Nanobody substitutions against a Strongylidae BEN domain-containing protein

The binder covers a largely helical surface of a BEN domain-containing protein from Strongylidae. Two helical stretches and a loop between them present a mixture of hydrophobic, acidic and basic side chains. All structures and binding effects described here are computed, and none has been measured.

Target sequence: MTGKETSNEYVEYDTSDEIDTKTGIVAGDTDNEVIKRLTAIETKLSVMEERLSRVEHMEEMLAEILRRLPATDTGEIRYTHTSPEFVAQLRTLKGSNVTQFALDLEAEIYKDDASELDLPVERRLKTKDKVIFLRQCVNEYYSVPQHLKEATWKRVREALDSRVRRLRKRVRDVQGNPSSQSNLPDGLNF

Starting nanobody: EVQLVESGGGLVQAGGSLRLSCAASGSISNILTQRWYRQAPGKQRELVASIFSSGSKIYVDSVKGRFTISRDNAENTLYLQMNSLKPEDTAVYYCWDLLFGYPSSSYWGQGTQVTVSS

This is the structural model for those sequences.
Amino acid sequence: MTGKETSNEYVEYDTSDEIDTKTGIVAGDTDNEVIKRLTAIETKLSVMEERLSRVEHMEEMLAEILRRLPATDTGEIRYTHTSPEFVAQLRTLKGSNVTQFALDLEAEIYKDDASELDLPVERRLKTKDKVIFLRQCVNEYYSVPQHLKEATWKRVREALDSRVRRLRKRVRDVQGNPSSQSNLPDGLNF
Amino acid sequence: EVQLVESGGGLVQAGGSLRLSCAASGSISNILTQRWYRQAPGKQRELVASIFSSGSKIYVDSVKGRFTISRDNAENTLYLQMNSLKPEDTAVYYCWDLLFGYPSSSYWGQGTQVTVSS
Repeated sequence: MTGKETSNEYVEYDTSDEIDTKTGIVAGDTDNEVIKRLTAIETKLSVMEERLSRVEHMEEMLAEILRRLPATDTGEIRYTHTSPEFVAQLRTLKGSNVTQFALDLEAEIYKDDASELDLPVERRLKTKDKVIFLRQCVNEYYSVPQHLKEATWKRVREALDSRVRRLRKRVRDVQGNPSSQSNLPDGLNF
Repeated sequence: EVQLVESGGGLVQAGGSLRLSCAASGSISNILTQRWYRQAPGKQRELVASIFSSGSKIYVDSVKGRFTISRDNAENTLYLQMNSLKPEDTAVYYCWDLLFGYPSSSYWGQGTQVTVSS
């Protein structure tokens, strides 16, 4: 059962015997044409039954796969770095802005490992658990579909790394120009 | 090196208000997050409120609607406005700053006592 095609190249037999001629059929052949049409219908029904059987089998296989999927493969979020209530509040405050959500969540979960914020995300080997947590929260709280998880994380990671680069430049400029010491960088501008 | 100094604590009757301030005594350039914590006698220190560089504010449930965290960027001062105070709010209140630098670091204030009498 594969009836995915339109014309269905199921053997040319289905078209050559159609009673679609403009000329009348010879009177003695009317019963033959009814029988041919009934046979074609029966064949089509048989094909449809096979297709339905395959779908039912696939449904059974999918149910088995779902039943066998362990709770351990993707990992449930473990809230060791902050509370679910904190993350939920942050999600509400940021609305659709996933990158700003991630930036503020990063600042929260790194409260005990401040020096790791100086590194690009991929170089934070001592806090890999925090990076995993951040990615899990992005995926869960923004309901990221499986096929978009890599693209979404790439976008989030770039935002986190861009902040590191901007802050490094600001620190470098302050150190190279002592007269421009801490004027009040707005929190939004760094 | 940054030092944080809290002020504005004291004794107040239930229902009253206090405003805590946290002033920095050094150069502050790259604030990522600022917070107020509190520690009641015999209890562990708990978060009260956070304000992020983005301006977002987060509160623990027990103070929502009563406390407001804010900052004055021109004065480099963090505030906690505490209204409708309850005896349960009695604690030492601490400010805490997370700063980006080389290295990024966090700093605690010395604490200020808030006592709410019934």

Numbering runs sequentially along each chain and follows no antibody scheme. Every substitution is in the binder, and each trial is compared with the baseline, the best design up to that point.

Trial 1 changes serine 27 to glycine in CDR1 and serine 104 to isoleucine in CDR3. Ser27 hydrogen-bonds to the target's Ser182, while Ser104 rests on the target's Ala114 and bonds to Asp118 through both backbone and side chain. Here is the prediction for the pair: binding is sharply down. The variant has no reliable placement, so its contacts are unknown. Losing two hydrogen-bonding hydroxyls is a plausible cause, though their shares cannot be separated.

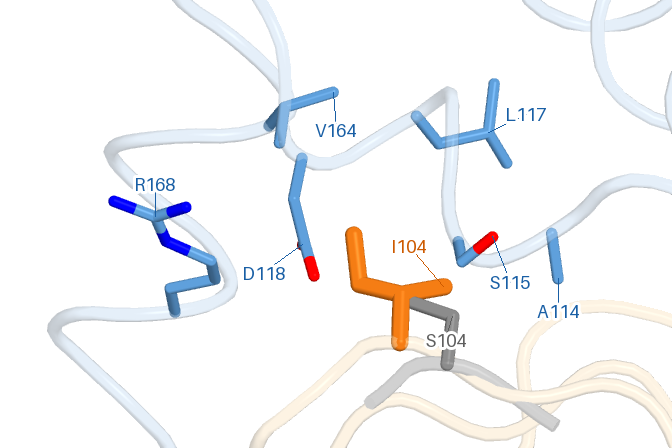
Serine 104 to isoleucine near the target's Ala114, Leu117 and Asp118, with the old side chain gray, the new one orange and target residues blue. The close-ups each come from a single predicted structure, whose polar contacts are dashed; the text goes by what most predictions agree on, which may be fewer bonds.

Trial 2 changes serine 105 to lysine in CDR3, where the serine only grazes the target's Ala114. The predicted outcome for binding is an improvement, and Lys105 enters the baseline. The lysine is just as peripheral, and elsewhere the binder's Ser53 and Leu98 lose contact with the target's Phe190 and Ala107, respectively. The contacts do not explain the gain.

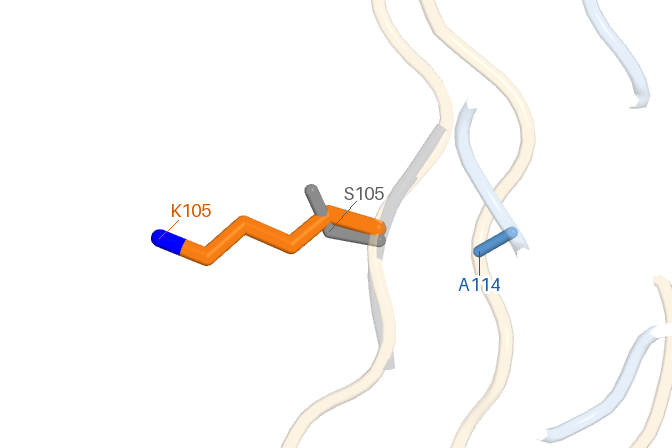
Serine 105 to lysine beside the target's Ala114.

Trial 3 changes isoleucine 31 to valine and leucine 32 to proline in CDR1, and serine 54 to arginine in CDR2. Ile31 has no lasting contact, Leu32 lies against the target's Arg163, and Ser54 hydrogen-bonds to the target's Lys94 and Asp104. This binder is predicted to underperform the baseline by a wide margin, and no dependable binding mode emerges. Proline may distort CDR1, or a long, positive arginine may fit poorly where a small hydroxyl sits beside a lysine.

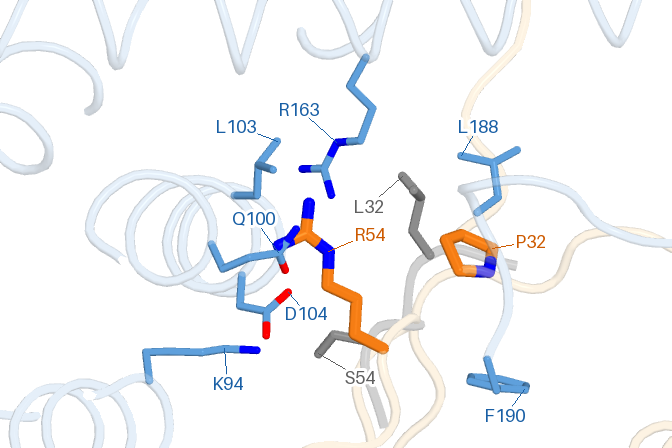
Serine 54 to arginine and leucine 32 to proline, overlaid on the earlier design's pose, with the target's Lys94, Asp104 and Arg163.

Trial 4 changes glutamine 34 to arginine, at a CDR1 position with no consistent target contact. With arginine in place, the modelled binder matches the baseline, which is retained. Arg34 finds no partner either, which probably explains the indifference, although the binder's Asn30 slips off the target's Leu167.

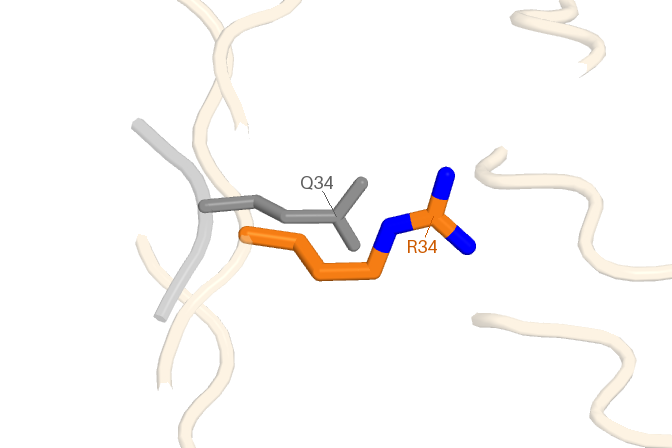
Glutamine 34 to arginine, with no target residue near enough to draw.

Trial 5 changes asparagine 30 to serine and arginine 35 to isoleucine, both in CDR1. Asn30 leans on the target's Leu167, while Arg35 forms a salt bridge with the target's Glu108 and lies against Lys111. The pair would seem to leave predicted affinity far lower. The variant cannot be placed with confidence. Isoleucine cannot pair with a glutamate, making the missing salt bridge a likely but unisolated cause.

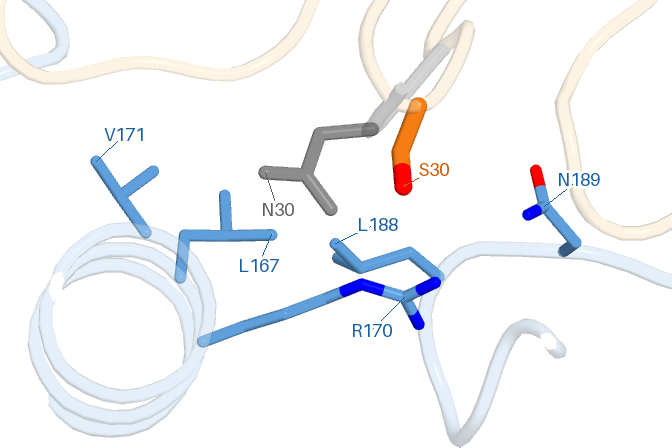
Asparagine 30 to serine, overlaid on the earlier design's pose, near the target's Leu167, Arg170 and Val171.

Trial 6 changes leucine 32 to aspartate, tyrosine 59 to leucine and phenylalanine 100 to leucine, one in each CDR. Leu32 touches the target's Arg163, the Tyr59 backbone bonds to the target's Gln89, and Phe100 sits against the target's Asp118, Leu167 and Arg168. Afterward the binder is expected to hold on much more loosely than the baseline does. The pose shifts: Asp32 forms a salt bridge with Arg163, Leu59 only brushes Gln89, and Leu100 meets Arg163 and Leu167. The binder's Asp61 gains a hydrogen bond to Gln89, but its Phe52 loses the target's Ala107 and its Ser54 loses the target's Asp104. The new polar pairs apparently cannot compensate for the disturbed fit.

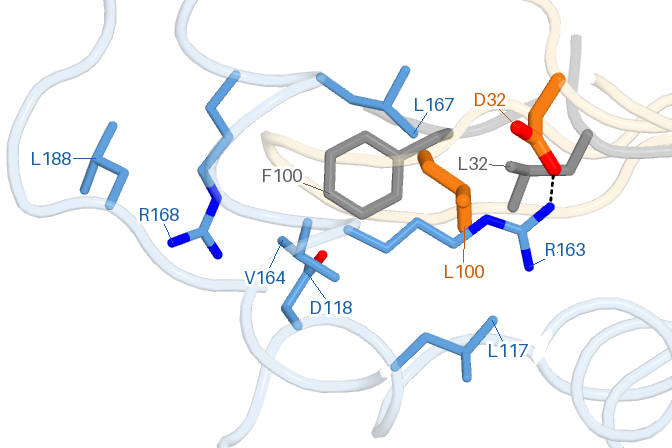
Phenylalanine 100 to leucine and leucine 32 to aspartate among the target's Asp118, Arg163, Leu167 and Arg168.

Trial 7 changes threonine 33 to leucine and glutamine 34 to arginine in CDR1, and lysine 57 to isoleucine in CDR2. Thr33 and Lys57 just skim the target's Ala107 and Leu93, respectively, and Gln34 has no regular contact. The computed call is that binding is strongly up, and all three join the baseline. Leu33 now packs against Ala107, Arg34 remains unengaged, Ile57 stays marginal, and the binder's Tyr59 loses its backbone bond to the target's Gln89. Leucine covering an alanine methyl group is an appealing explanation. Since Arg34 alone is neutral in trial 4, the gain probably involves Leu33, Ile57 or both.

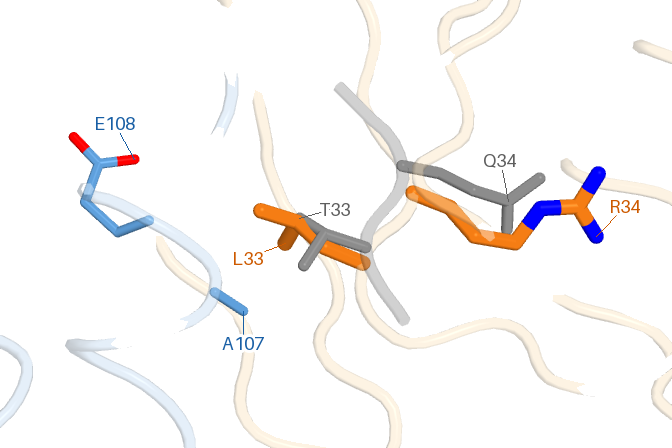
Threonine 33 to leucine and glutamine 34 to arginine, with the target's Ala107 and Glu108.

Trial 8 changes arginine 35 to isoleucine, serine 53 to valine in CDR2, and phenylalanine 100 to leucine. Arg35 pairs with the target's Glu108, Ser53 grazes the target's Arg163, and Phe100 nestles among the target's Asp118, Val164, Leu167 and Arg168. The predicted outcome is a steep decline. The binder docks differently, with Ile35 brushing the target's Leu184, Val53 on the target's Ala114, Ser115 and Asp118, and Leu100 on the target's Ala107, Tyr110 and Leu117. Ile35 and Leu100 have each now appeared in two poor variants, suggesting that the salt bridge and the aromatic ring help fix the orientation.

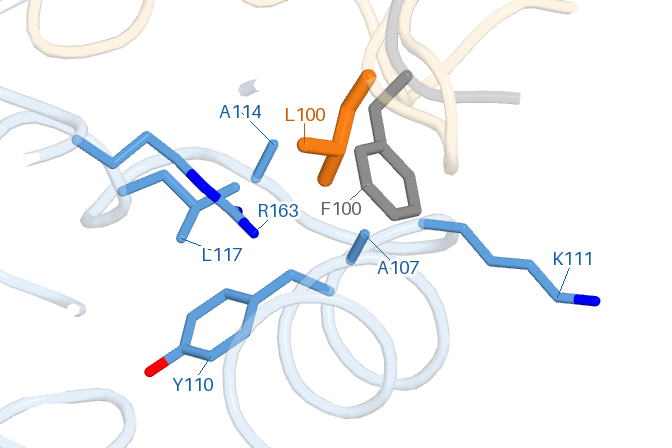
Phenylalanine 100 to leucine, with the old binder overlaid on the new pose, near the target's Ala107, Tyr110 and Leu117.

Trial 9 changes tyrosine 102 to leucine in CDR3. The tyrosine lies on the target's Asp118 and Arg168 and hydrogen-bonds to the latter. This binder is predicted to match the baseline, so the substitution is not kept. Leu102 retains both packing contacts and adds the target's Val171, which may offset the lost hydrogen bond.

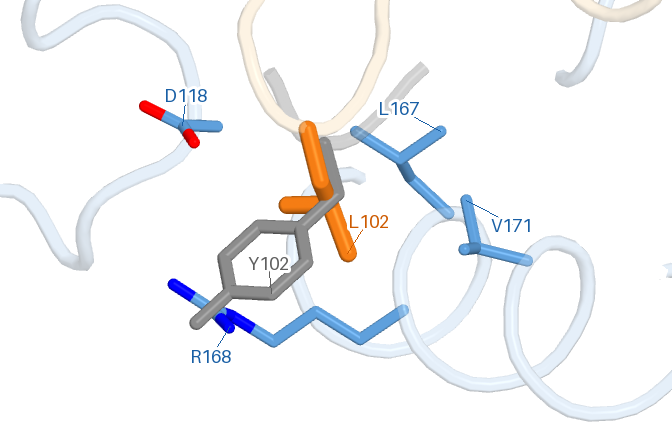
Tyrosine 102 to leucine with the target's Asp118, Arg168 and Val171.

Trial 10 changes serine 56 to lysine and tyrosine 59 to arginine in CDR2, and serine 104 to threonine. Ser56 hydrogen-bonds to the target's Lys94, Tyr59 skims the target's Gln89, and Ser104 touches the target's Ala114 and bonds twice to Asp118. With these in place, the modelled binder falls far short of the baseline. In a shifted pose, Lys56 lies on the target's Leu93 and pairs with the target's Asp104, Arg59 stays marginal, and Thr104 rests on the target's Leu117 without the Asp118 bonds. The binder's Phe52 and Ser54 lose the target's Ala107 and Lys94, respectively. Larger side chains may be disrupting hydrogen bonds that suit serine.

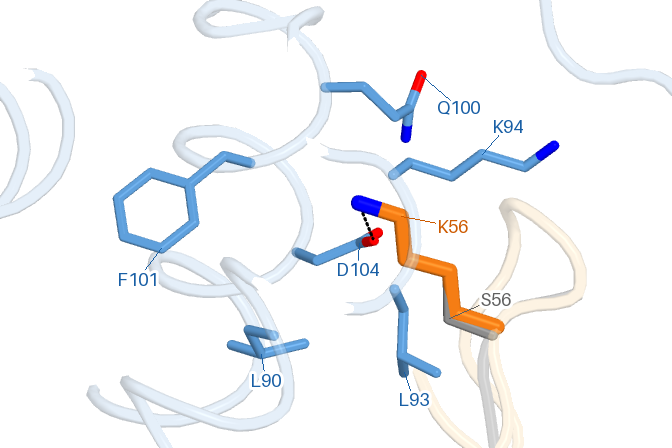
Serine 56 to lysine among the target's Leu93, Lys94 and Asp104.

Trial 11 changes leucine 99 to isoleucine and tyrosine 102 to leucine, both in CDR3. Leu99 has no stable contact, while Tyr102 lies on the target's Asp118 and Arg168, hydrogen-bonding to the arginine. The pair would seem to leave computed affinity higher, and both enter the baseline. Leu102 packs as in trial 9, and Ile99 stays off the target. The binder's Ser29 gains the target's Val171, while framework Leu47 leaves the target's Phe86. Because Leu102 alone is neutral, Ile99 appears to matter, by itself or in combination, perhaps by shaping the loop.

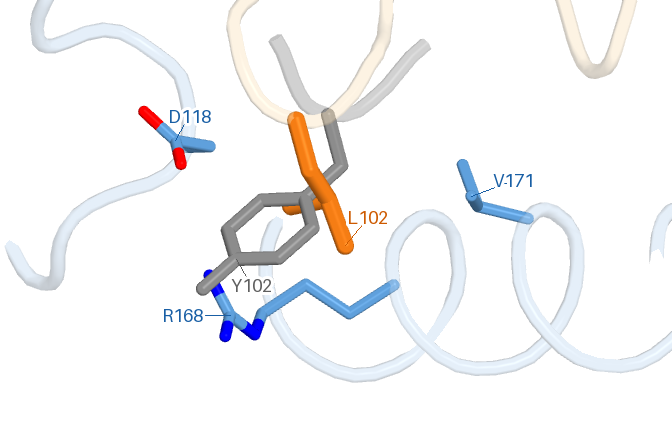
Tyrosine 102 to leucine beside the target's Asp118, Arg168 and Val171.

Trial 12 changes asparagine 30 to glycine, removing a side chain that touches the target's Leu167 and Asp186. The binder is expected to hold on about as tightly as the baseline, which stands. Gly30 hardly reaches Leu167, so these contacts seem dispensable, casting further suspicion on Ile35 in trial 5.

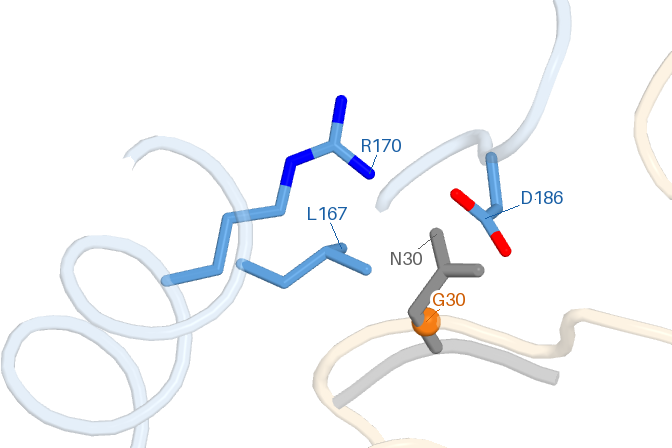
Asparagine 30 to glycine near the target's Leu167, Arg170 and Asp186.

Trial 13 changes lysine 105 to arginine, where the lysine only brushes the target's Ala114. Predicted binding is flat, and lysine stays. Arginine keeps both the charge and the glancing contact, so the two appear interchangeable.

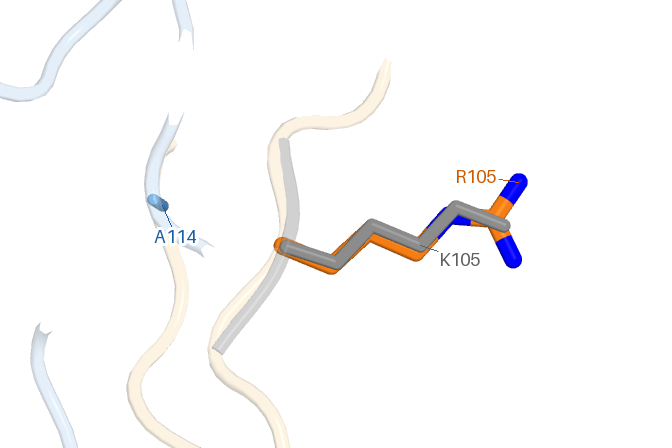
Lysine 105 to arginine beside the target's Ala114.

Trial 14 changes leucine 32 to isoleucine and, in CDR2, phenylalanine 52 to tyrosine and isoleucine 58 to valine. On the target, Leu32 touches Arg163, Phe52 spans Phe86, Leu90, Asp104, Ala107 and Glu108, and Ile58 covers Phe86, Gln89, Leu90 and Leu93. The modelled outcome for binding is a decline. Ile32 makes only glancing contacts, Tyr52 bonds to Glu108 but loses Leu90 and Ala107, and Val58 loses both leucines. The binder's Ser53 gains a hydrogen bond to Arg163, while its Ser29 leaves the target's Val171. The lost hydrophobic packing probably outweighs the added polar bonds.

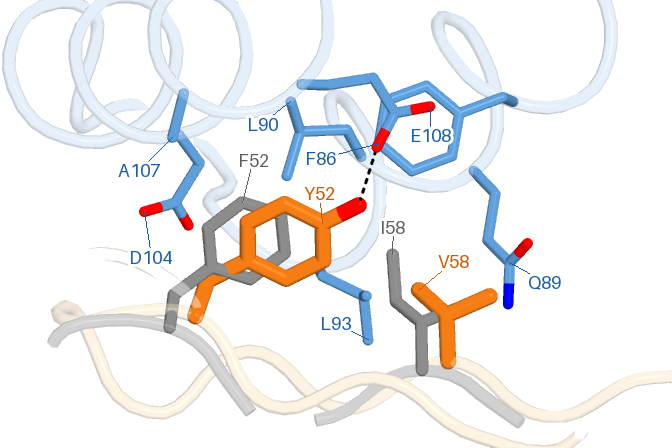
Phenylalanine 52 to tyrosine and isoleucine 58 to valine against the target's Phe86, Leu90, Leu93 and Glu108.

Trial 15 changes leucine 98 to methionine, at a CDR3 position resting on the target's Ala107 and Leu117. This binder is predicted to match the baseline, and leucine stays. Met98 adds the target's Ala114, but the binder's Ser29 and Ser104 lose the target's Val171 and Leu117, respectively, in what looks like an even trade.

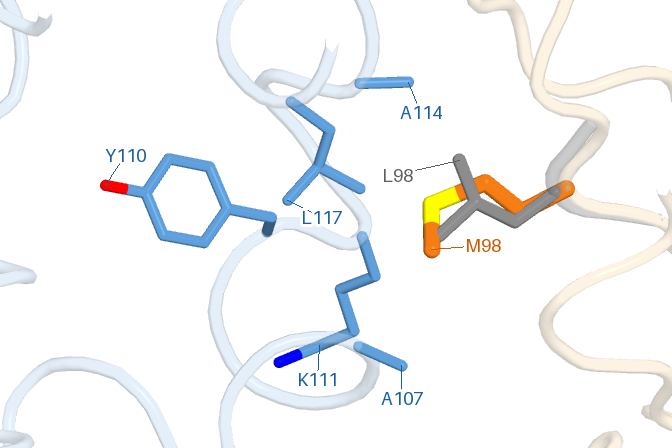
Leucine 98 to methionine with the target's Ala107, Ala114 and Leu117.

The best design is the baseline from trial 11, carrying Leu33, Arg34, Ile57, Ile99, Leu102 and Lys105. Its interface is modelled with confidence, and its predicted binding is far better than that of the starting nanobody.

Final sequence: EVQLVESGGGLVQAGGSLRLSCAASGSISNILLRRWYRQAPGKQRELVASIFSSGSIIYVDSVKGRFTISRDNAENTLYLQMNSLKPEDTAVYYCWDLIFGLPSKSYWGQGTQVTVSS

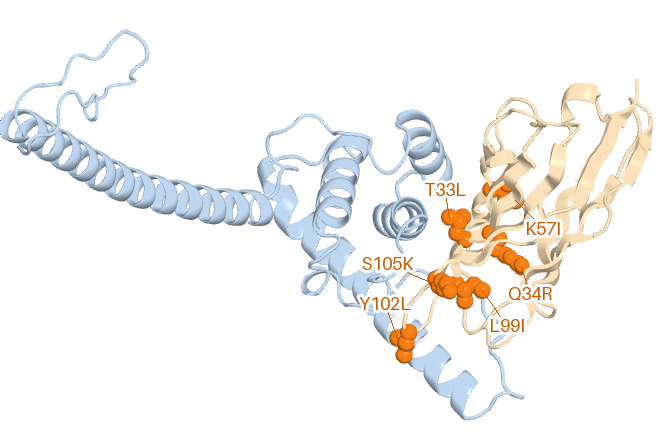
The final complex, with the target pale blue, the binder pale orange and side chains that differ from the start as orange spheres.

The predictions favor hydrophobic cover at the center of this site: binder Phe52 and Ile58 over the target's Phe86 and Leu90, and binder Leu33 on the target's Ala107. They also favor Arg35 opposite the target's Glu108, small hydroxyls at binder positions 54 and 56 facing the target's Lys94 and Asp104, and Phe100 against the target's Asp118, Leu167, Arg168 and Val171. Binder positions 98, 102 and 105 accept leucine or methionine, tyrosine or leucine, and lysine or arginine, respectively, while position 30 tolerates glycine.

The predictions discourage removing the charge of binder Arg35, shrinking Phe100 or Ile58, replacing Leu32, and enlarging the serines at 54, 56 and 104. Each warning rests on combined substitutions, so individual blame remains uncertain. Across those variants, a new salt bridge or hydrogen bond does not rescue predicted binding when the existing packing is disturbed.